The binder covers a face of the CRP-like cAMP-binding protein from Salinibacter ruber that combines an extended loop, short strands and the edges of helices, with both charged and nonpolar side chains. It is an antibody Fv, and each chain is numbered sequentially rather than by an antibody scheme. All structures and effects described here are computational predictions; no binding has been measured.

Target sequence: MTERLARYLVEQVPTVLDNPPTVLTVELDIPKSVLAAELGTVPETLSRALRTLQDKDLIRTEDADIVLTDVRGLRHLVDSA

Starting Fv: VH: QVQLQQSGAELVKPGASVKLSCKASGYTFTSYWMYWVKQRPGQGLEWIGEIYPLSDSTNFNEKFKSKATLTVDKSSSTAYMQLSSLTSEDSAVYYCTRGPLQDYWGQGTLVTVSA VL: DIQMTQSPASLSVSVGETVTITCRASENIYRAAAWYQQKQGKSPQLLVYAASRLQDGVPSRFSGSGSGTQYSLKINSLQSEDFGSYYCQHQYNLPLTFGGGTKLEIK

Computed backbone of the complex, before any changes:
Amino acid sequence: MTERLARYLVEQVPTVLDNPPTVLTVELDIPKSVLAAELGTVPETLSRALRTLQDKDLIRTEDADIVLTDVRGLRHLVDSA
Amino acid sequence: QVQLQQSGAELVKPGASVKLSCKASGYTFTSYWMYWVKQRPGQGLEWIGEIYPLSDSTNFNEKFKSKATLTVDKSSSTAYMQLSSLTSEDSAVYYCTRGPLQDYWGQGTLVTVSA
Amino acid sequence: DIQMTQSPASLSVSVGETVTITCRASENIYRAAAWYQQKQGKSPQLLVYAASRLQDGVPSRFSGSGSGTQYSLKINSLQSEDFGSYYCQHQYNLPLTFGGGTKLEIK
Repeated sequence: MTERLARYLVEQVPTVLDNPPTVLTVELDIPKSVLAAELGTVPETLSRALRTLQDKDLIRTEDADIVLTDVRGLRHLVDSA
Repeated sequence: QVQLQQSGAELVKPGASVKLSCKASGYTFTSYWMYWVKQRPGQGLEWIGEIYPLSDSTNFNEKFKSKATLTVDKSSSTAYMQLSSLTSEDSAVYYCTRGPLQDYWGQGTLVTVSA
Repeated sequence: DIQMTQSPASLSVSVGETVTITCRASENIYRAAAWYQQKQGKSPQLLVYAASRLQDGVPSRFSGSGSGTQYSLKINSLQSEDFGSYYCQHQYNLPLTFGGGTKLEIK
């Protein structure tokens, strides 16, 4: 689940071929329950995956927003999975 | 607690090279970018470049690409920056800082280039 | 490269006043703005990231705001320990660049 969440977050990053973002804020326009369903899970499991990424300091969460504090670290996690 | 401990002040002659160190503790060294930043009196702060210790991947500000070489020793959790062909323009305080957020900084290393 | 234009260059103020420092990016940085405090003889310390998020341990009298190309740092009810230099920085893409700095001095 953590890898699927990381892939979802990386997919929200604008495509910039030559100079990708290093830090970026992602605004979630949908409830966590809807996001969990899109990722094929339940809200409790999604919350644990968010906590895992936050514990790795790849994201920081507040209410409706997720700060990708290390976009390239998230991408590296996705690519090594 | 997260700490970045930098090597001591350097007094060097023009044309020489110097290798600065930054020892990290209190966090997983391979999970964060390490950035290097230059501060000359009156010139503000300049980002030199970065290294990702897990992969040894580096990127540089074009201004410093031929001046600085970044390496790491994962076993000692230490990052290094070598500055080559030193001139008076390289006299500055050099910081290491944990990227991408730069939430922790080393104490700085003063490099003085003098004939 | 993205340039950060910071103003004012210096400010002379009294304890208890409210201060605003501004930074303009030469292009959109998508709220990837940071602010640092540097006291004389010390290394920079992160105050704000993502335009408006306070780093842990930073007093609530500090606040950041802005979007697009316009960003601000506000210090309410200035304390004696707040004097020093302040820098903005964009963290959007490489190379990272800092504003020119603001020296905040006691009046």

Each mutant is compared with the parent sequence, meaning the best design up to that point.

## Mutant 1

Predicted binding with light L96→I holds. This CDR-L3 leucine only grazes target T22, and isoleucine makes no stable contact. Nearby contacts are both gained and lost, with no net benefit, so the parent sequence stays.

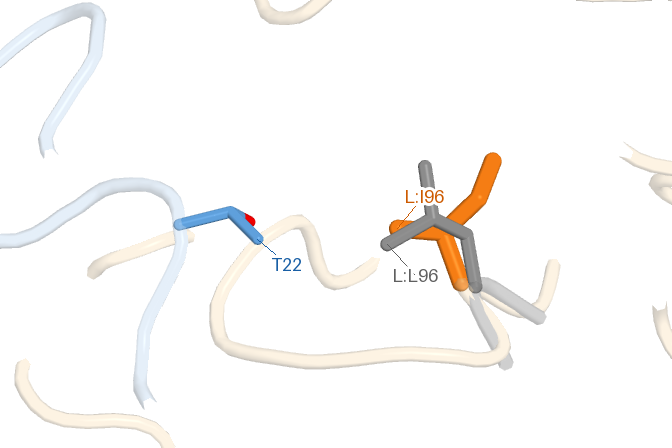
Light L96→I beside target T22, with the old side chain in gray, the new in orange and target residues in blue. Throughout, dashed lines are the polar contacts of just the one model drawn; the text counts only contacts that most of the models share.

## Mutant 2

The computed verdict on heavy D56→G is unchanged binding. Neither residue at this CDR-H2 position engages the target steadily. Light Y30 gains a contact with target P14, but the mutation is not kept.

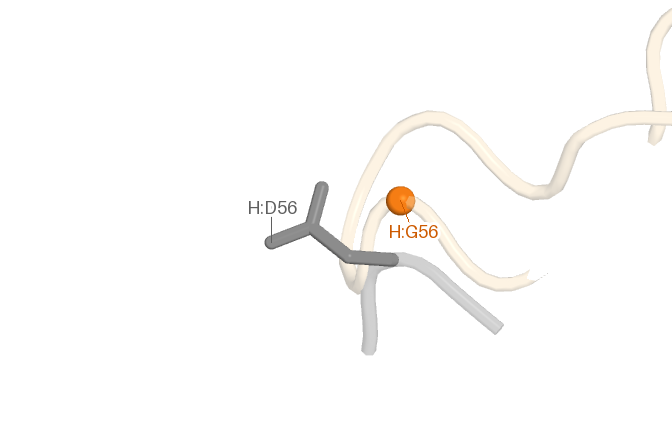
Heavy D56→G, with no target residue close enough to be drawn.

## Mutant 3

Under heavy P100→I + light Q91→A + light N93→P, modelled binding is much worse. In the parent sequence, heavy P100 rests on target D70, light Q91 lies against V23 and hydrogen-bonds through its backbone to T22 and V23, and light N93 touches N19. The mutant cannot be placed reliably. Removing one proline and adding another may distort both CDR3 loops, though the individual effects are unresolved.

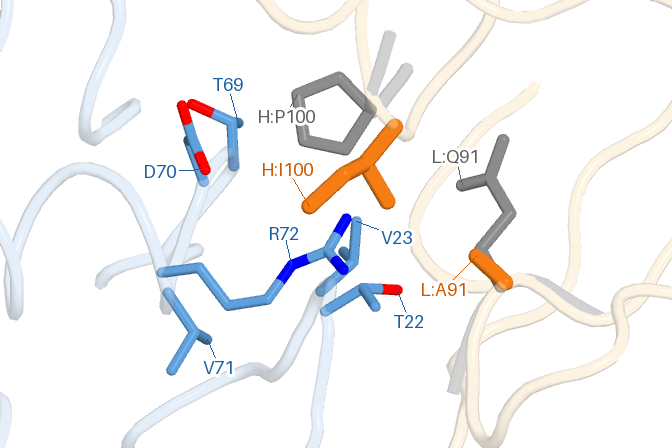
Heavy P100→I and light Q91→A laid onto the parent pose, near target T22, V23, T69 and D70.

## Mutant 4

Predicted binding with heavy Y32→H improves. Like tyrosine, this CDR-H1 histidine lies against target D57 and hydrogen-bonds to it. Heavy D103, however, no longer sits close to D57, so relief of repulsion between the acids may contribute. This mutant becomes the parent sequence.

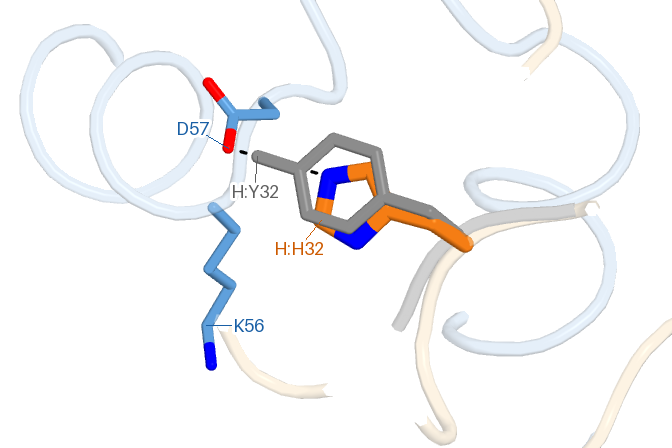
Heavy Y32→H with target K56 and D57.

## Mutant 5

The verdict on heavy W33→N + light Y49→W + light Q91→V is sharply reduced binding in the model. Heavy N33 trades ring contact with target R72 for a hydrogen bond to D70. Light W49, in the framework, still touches R60 but loses the hydrogen bond to it and the contact with V67. Light V91 loses the backbone bonds to T22 and V23. The binder shifts, and heavy D103 and light Q55 also release R60. Damage this widespread cannot be assigned to one mutation.

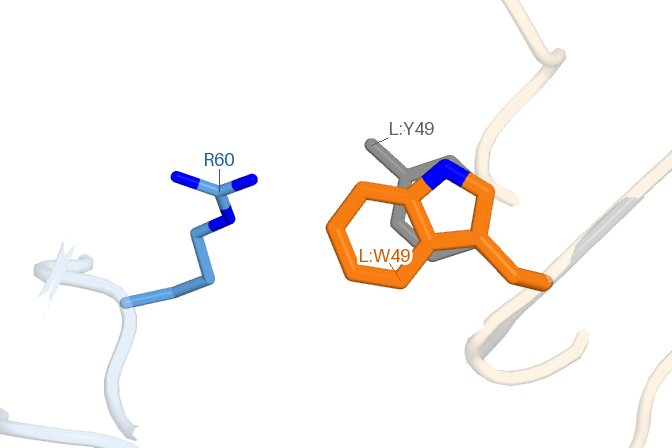
Light Y49→W at target R60, with the old binder laid onto the new pose.

## Mutant 6

Under heavy W33→Y, expected binding is better. The CDR-H1 tyrosine preserves the contact with target R72 and adds a hydrogen bond to H76, which heavy Y52 now also touches. Aromatic faces pair well with arginine, and the smaller ring may fit this helix better than tryptophan does. The mutation is carried forward.

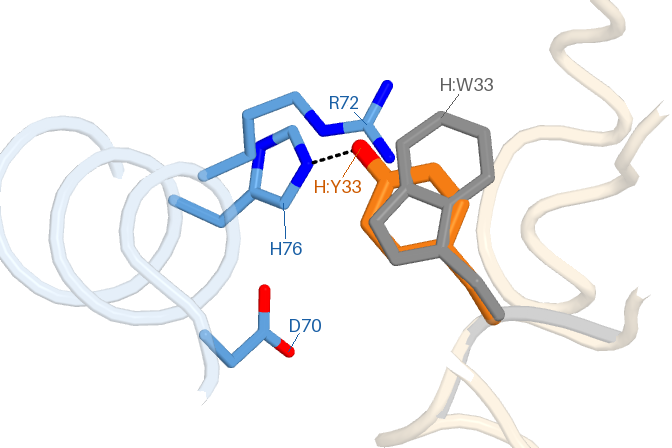
Heavy W33→Y with target D70, R72 and H76.

## Mutant 7

Predicted binding with heavy D56→G + heavy R98→Y + light L96→P improves. At the base of CDR-H3, Y98 replaces a salt bridge to target D57 with a hydrogen bond and ring contact. Heavy H32 moves from D57 to the backbone of K56, heavy Y33 settles against H76, and light Y92 adds a backbone bond to T22. Neither heavy G56 nor light P96 makes steady contact, and D56→G alone was neutral earlier. Y98 is a plausible contributor, but an indirect effect of P96 cannot be excluded. All three mutations enter the parent sequence.

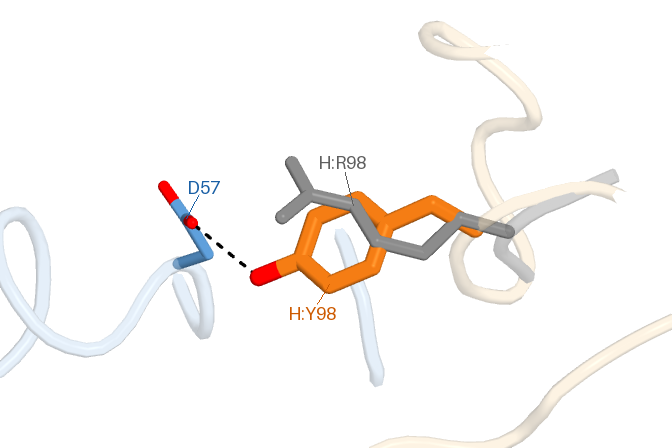
Heavy R98→Y with target D57.

## Mutant 8

The computed verdict on heavy Y33→L is reduced binding. Leucine merely brushes target D70 and R72, giving up the tyrosine's close fit to R72 and H76 and its hydrogen bond. A branched aliphatic group seems a poor substitute for a flat ring here, and Y33 stays.

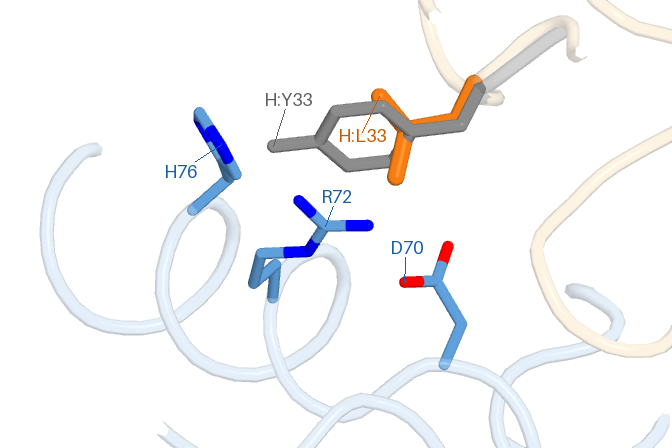
Heavy Y33→L with target D70, R72 and H76.

## Mutant 9

Under light Q55→E, modelled binding is unaffected. The CDR-L2 hydrogen bond to target R60 becomes a salt bridge. R60 already pairs with heavy D103, which may explain why another acid adds little. Q55 is retained.

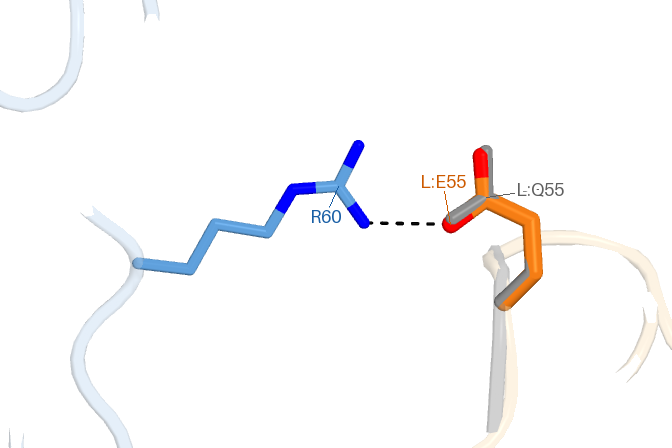
Light Q55→E with target R60.

## Mutant 10

Predicted binding with heavy P100→N + light A50→P + light N93→R worsens greatly. The original residues contact target D70, V67 and N19, respectively, and the mutant has no dependable placement. As in mutant 3, heavy P100 and light N93 change together, so either may matter, as may the new proline in CDR-L2.

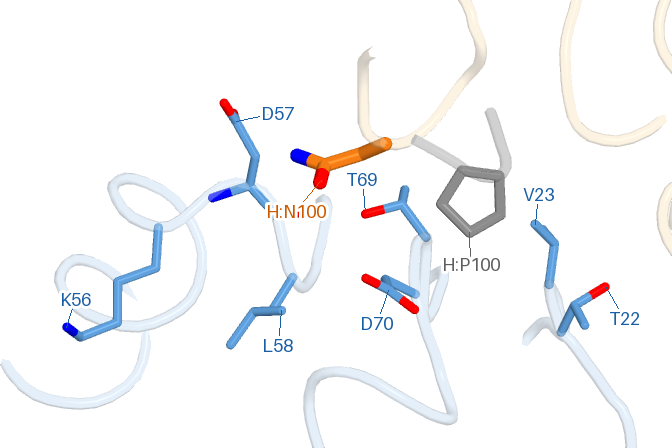
Heavy P100→N laid onto the parent pose, near target T22, V23, D57, T69 and D70.

## Mutant 11

The verdict on light Y30→L is unchanged binding, as computed. Leucine in CDR-L1 nestles against target L24, which tyrosine only skims. The nonpolar pairing is chemically reasonable but brings no clear gain and is not kept.

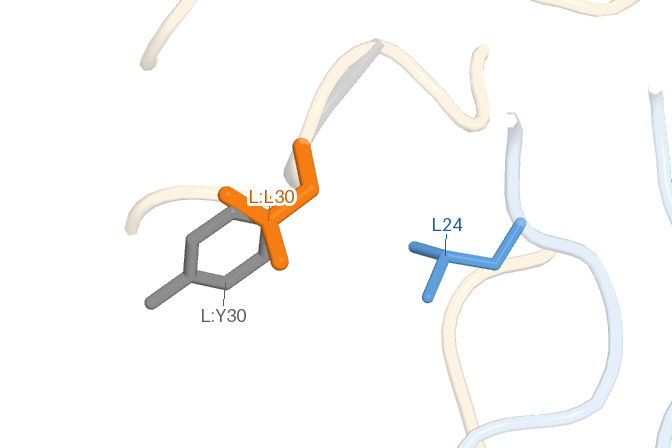
Light Y30→L with target L24.

## Mutant 12

Under heavy D103→E + light Y30→W + light A32→I, expected binding is far worse. Heavy E103 keeps the salt bridge to target R60. Light W30 reaches L17, and light I32 meets T25 and V26, whereas the original residues only graze L24 and V23. The binder moves, heavy Y33 loses H76, and heavy Y98 loses its hydrogen bond to D57. Added bulk in CDR-L1 may push the Fv out of register, although the longer acid could also contribute.

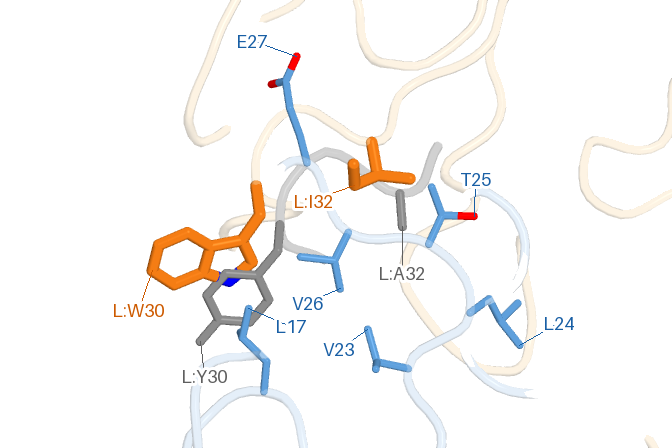
Light A32→I and light Y30→W near target L17 and V23 to E27.

## Mutant 13

Predicted binding with heavy H32→N holds. Asparagine loses the hydrogen bond to the target K56 backbone and only lightly touches K56 and D57. That bond appears dispensable, but H32 remains in the parent sequence.

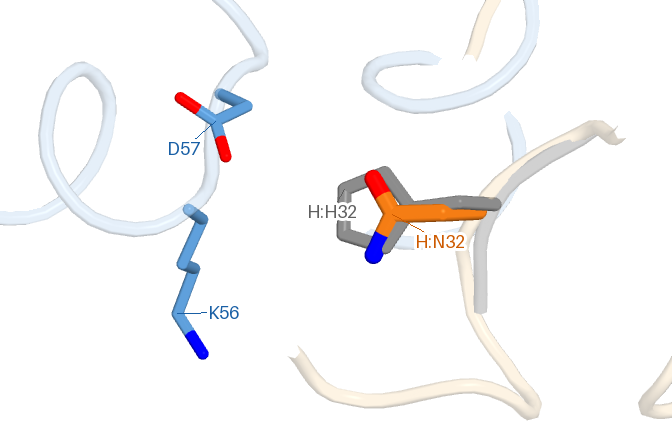
Heavy H32→N with target K56 and D57.

## Mutant 14

The modelled verdict on heavy Y33→F is unchanged binding. Phenylalanine stays against target R72 but loses H76. Together with the leucine result, this suggests that the ring matters more than the hydroxyl. Y33 is retained.

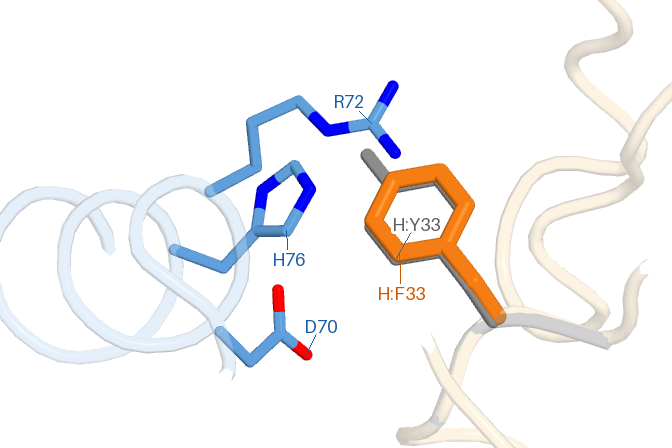
Heavy Y33→F with target D70, R72 and H76.

## Mutant 15

Under light R53→E, predicted binding is unaffected. This CDR-L2 charge reversal removes salt bridges to target E62 and D65 and a contact with V67, and places an acid against E62. Light Y49 gains a hydrogen bond to E62, but the contacts do not fully explain the tolerance. R53 stays.

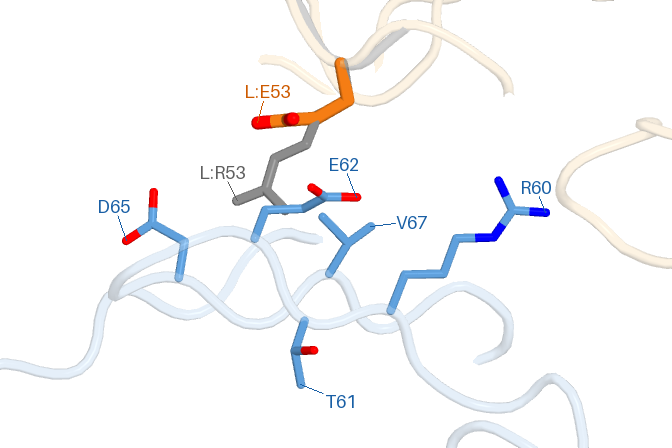
Light R53→E with target R60, E62, D65 and V67.

## Mutant 16

Computed binding with heavy E50→I worsens. The CDR-H2 glutamate forms a salt bridge with target R72, whereas isoleucine makes no lasting contact. New contacts from heavy P100, heavy L101 and light L94 do not compensate. R72 appears to need its countercharge, and E50 is retained.

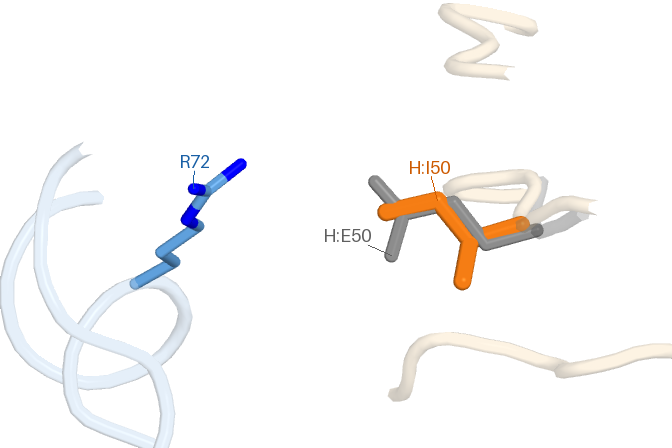
Heavy E50→I with target R72.

## Mutant 17

The predicted verdict on heavy Y35→H + light Y49→F + light L94→I is greatly reduced binding. Heavy H35 loses faint contacts with target T22 and R72. Light F49 keeps R60 but not V67, and light I94 keeps its backbone bond to N19 but leaves T22. Heavy Y33 also loses H76, and heavy Y98 its bond to D57. These modest substitutions seem to unsettle the interface together, and none is tested alone.

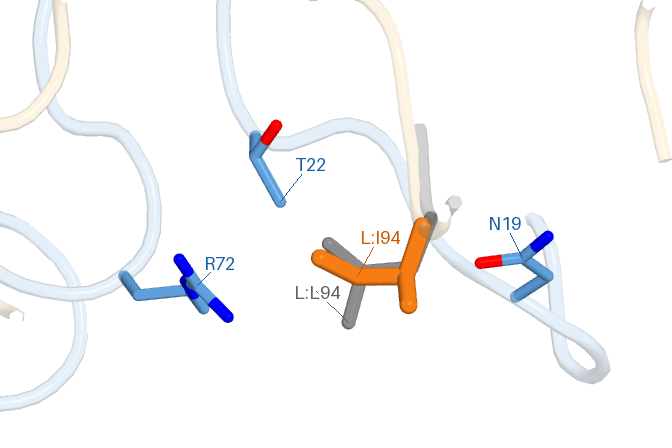
Light L94→I with target N19, T22 and R72.

## Mutant 18

Under heavy Y52→F + heavy Y98→T + light R53→M, modelled binding is worse. Heavy F52 loses target H76, and heavy T98 loses D57. Light M53 touches E62 and V67 without salt bridges. Heavy H32 and Y33 also lose their hydrogen bonds. Because light position 53 tolerates charge reversal, the heavy mutations are the likelier cause, though they are not separated.

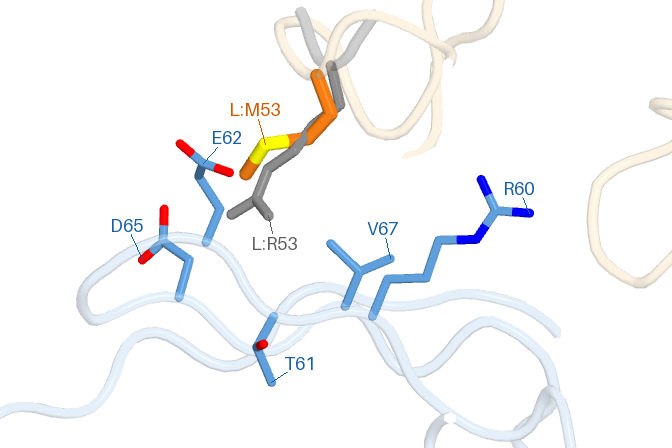
Light R53→M with target R60, E62, D65 and V67.

## What the predictions favor

The best design is mutant 7, which carries heavy Y32→H + W33→Y + D56→G + R98→Y and light L96→P. Its interface is modelled with confidence, and its predicted binding is far better than that of the starting Fv.

Final Fv: VH: QVQLQQSGAELVKPGASVKLSCKASGYTFTSHYMYWVKQRPGQGLEWIGEIYPLSGSTNFNEKFKSKATLTVDKSSSTAYMQLSSLTSEDSAVYYCTYGPLQDYWGQGTLVTVSA VL: DIQMTQSPASLSVSVGETVTITCRASENIYRAAAWYQQKQGKSPQLLVYAASRLQDGVPSRFSGSGSGTQYSLKINSLQSEDFGSYYCQHQYNLPPTFGGGTKLEIK

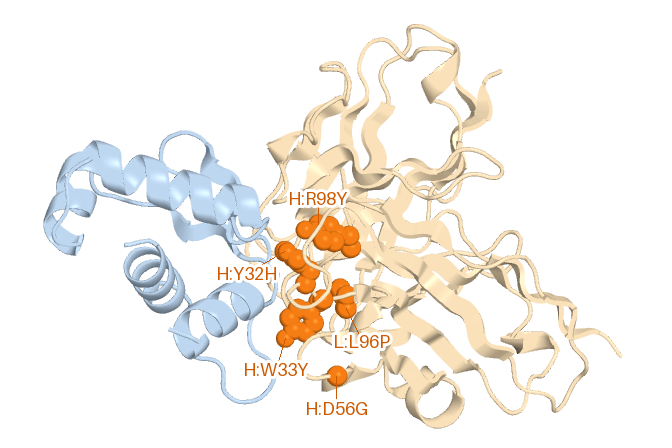
The final complex, with the target in pale blue, the binder in pale orange and side chains that differ from the start as orange spheres.

The clearest predicted preference is at target R72, which favors an acid at heavy 50 and a tyrosine or phenylalanine ring at heavy 33. Aliphatic replacements at either position are best avoided. Near target K56 and D57, the predictions favor histidine or asparagine at heavy 32 and, less certainly, tyrosine at heavy 98. Target R60 pairs with heavy D103 and accepts glutamine or glutamate at light 55, while the salt bridges from light 53 appear optional.

Light Q91, Y92 and L94 hold the target's N19 to V23 loop through backbone hydrogen bonds, and heavy P100 and light Y49 cover D70 and the R60 and V67 patch. The predictions favor preserving these residues, along with light N93, and avoiding added bulk at light 30 and 32, although that evidence comes only from combined mutations.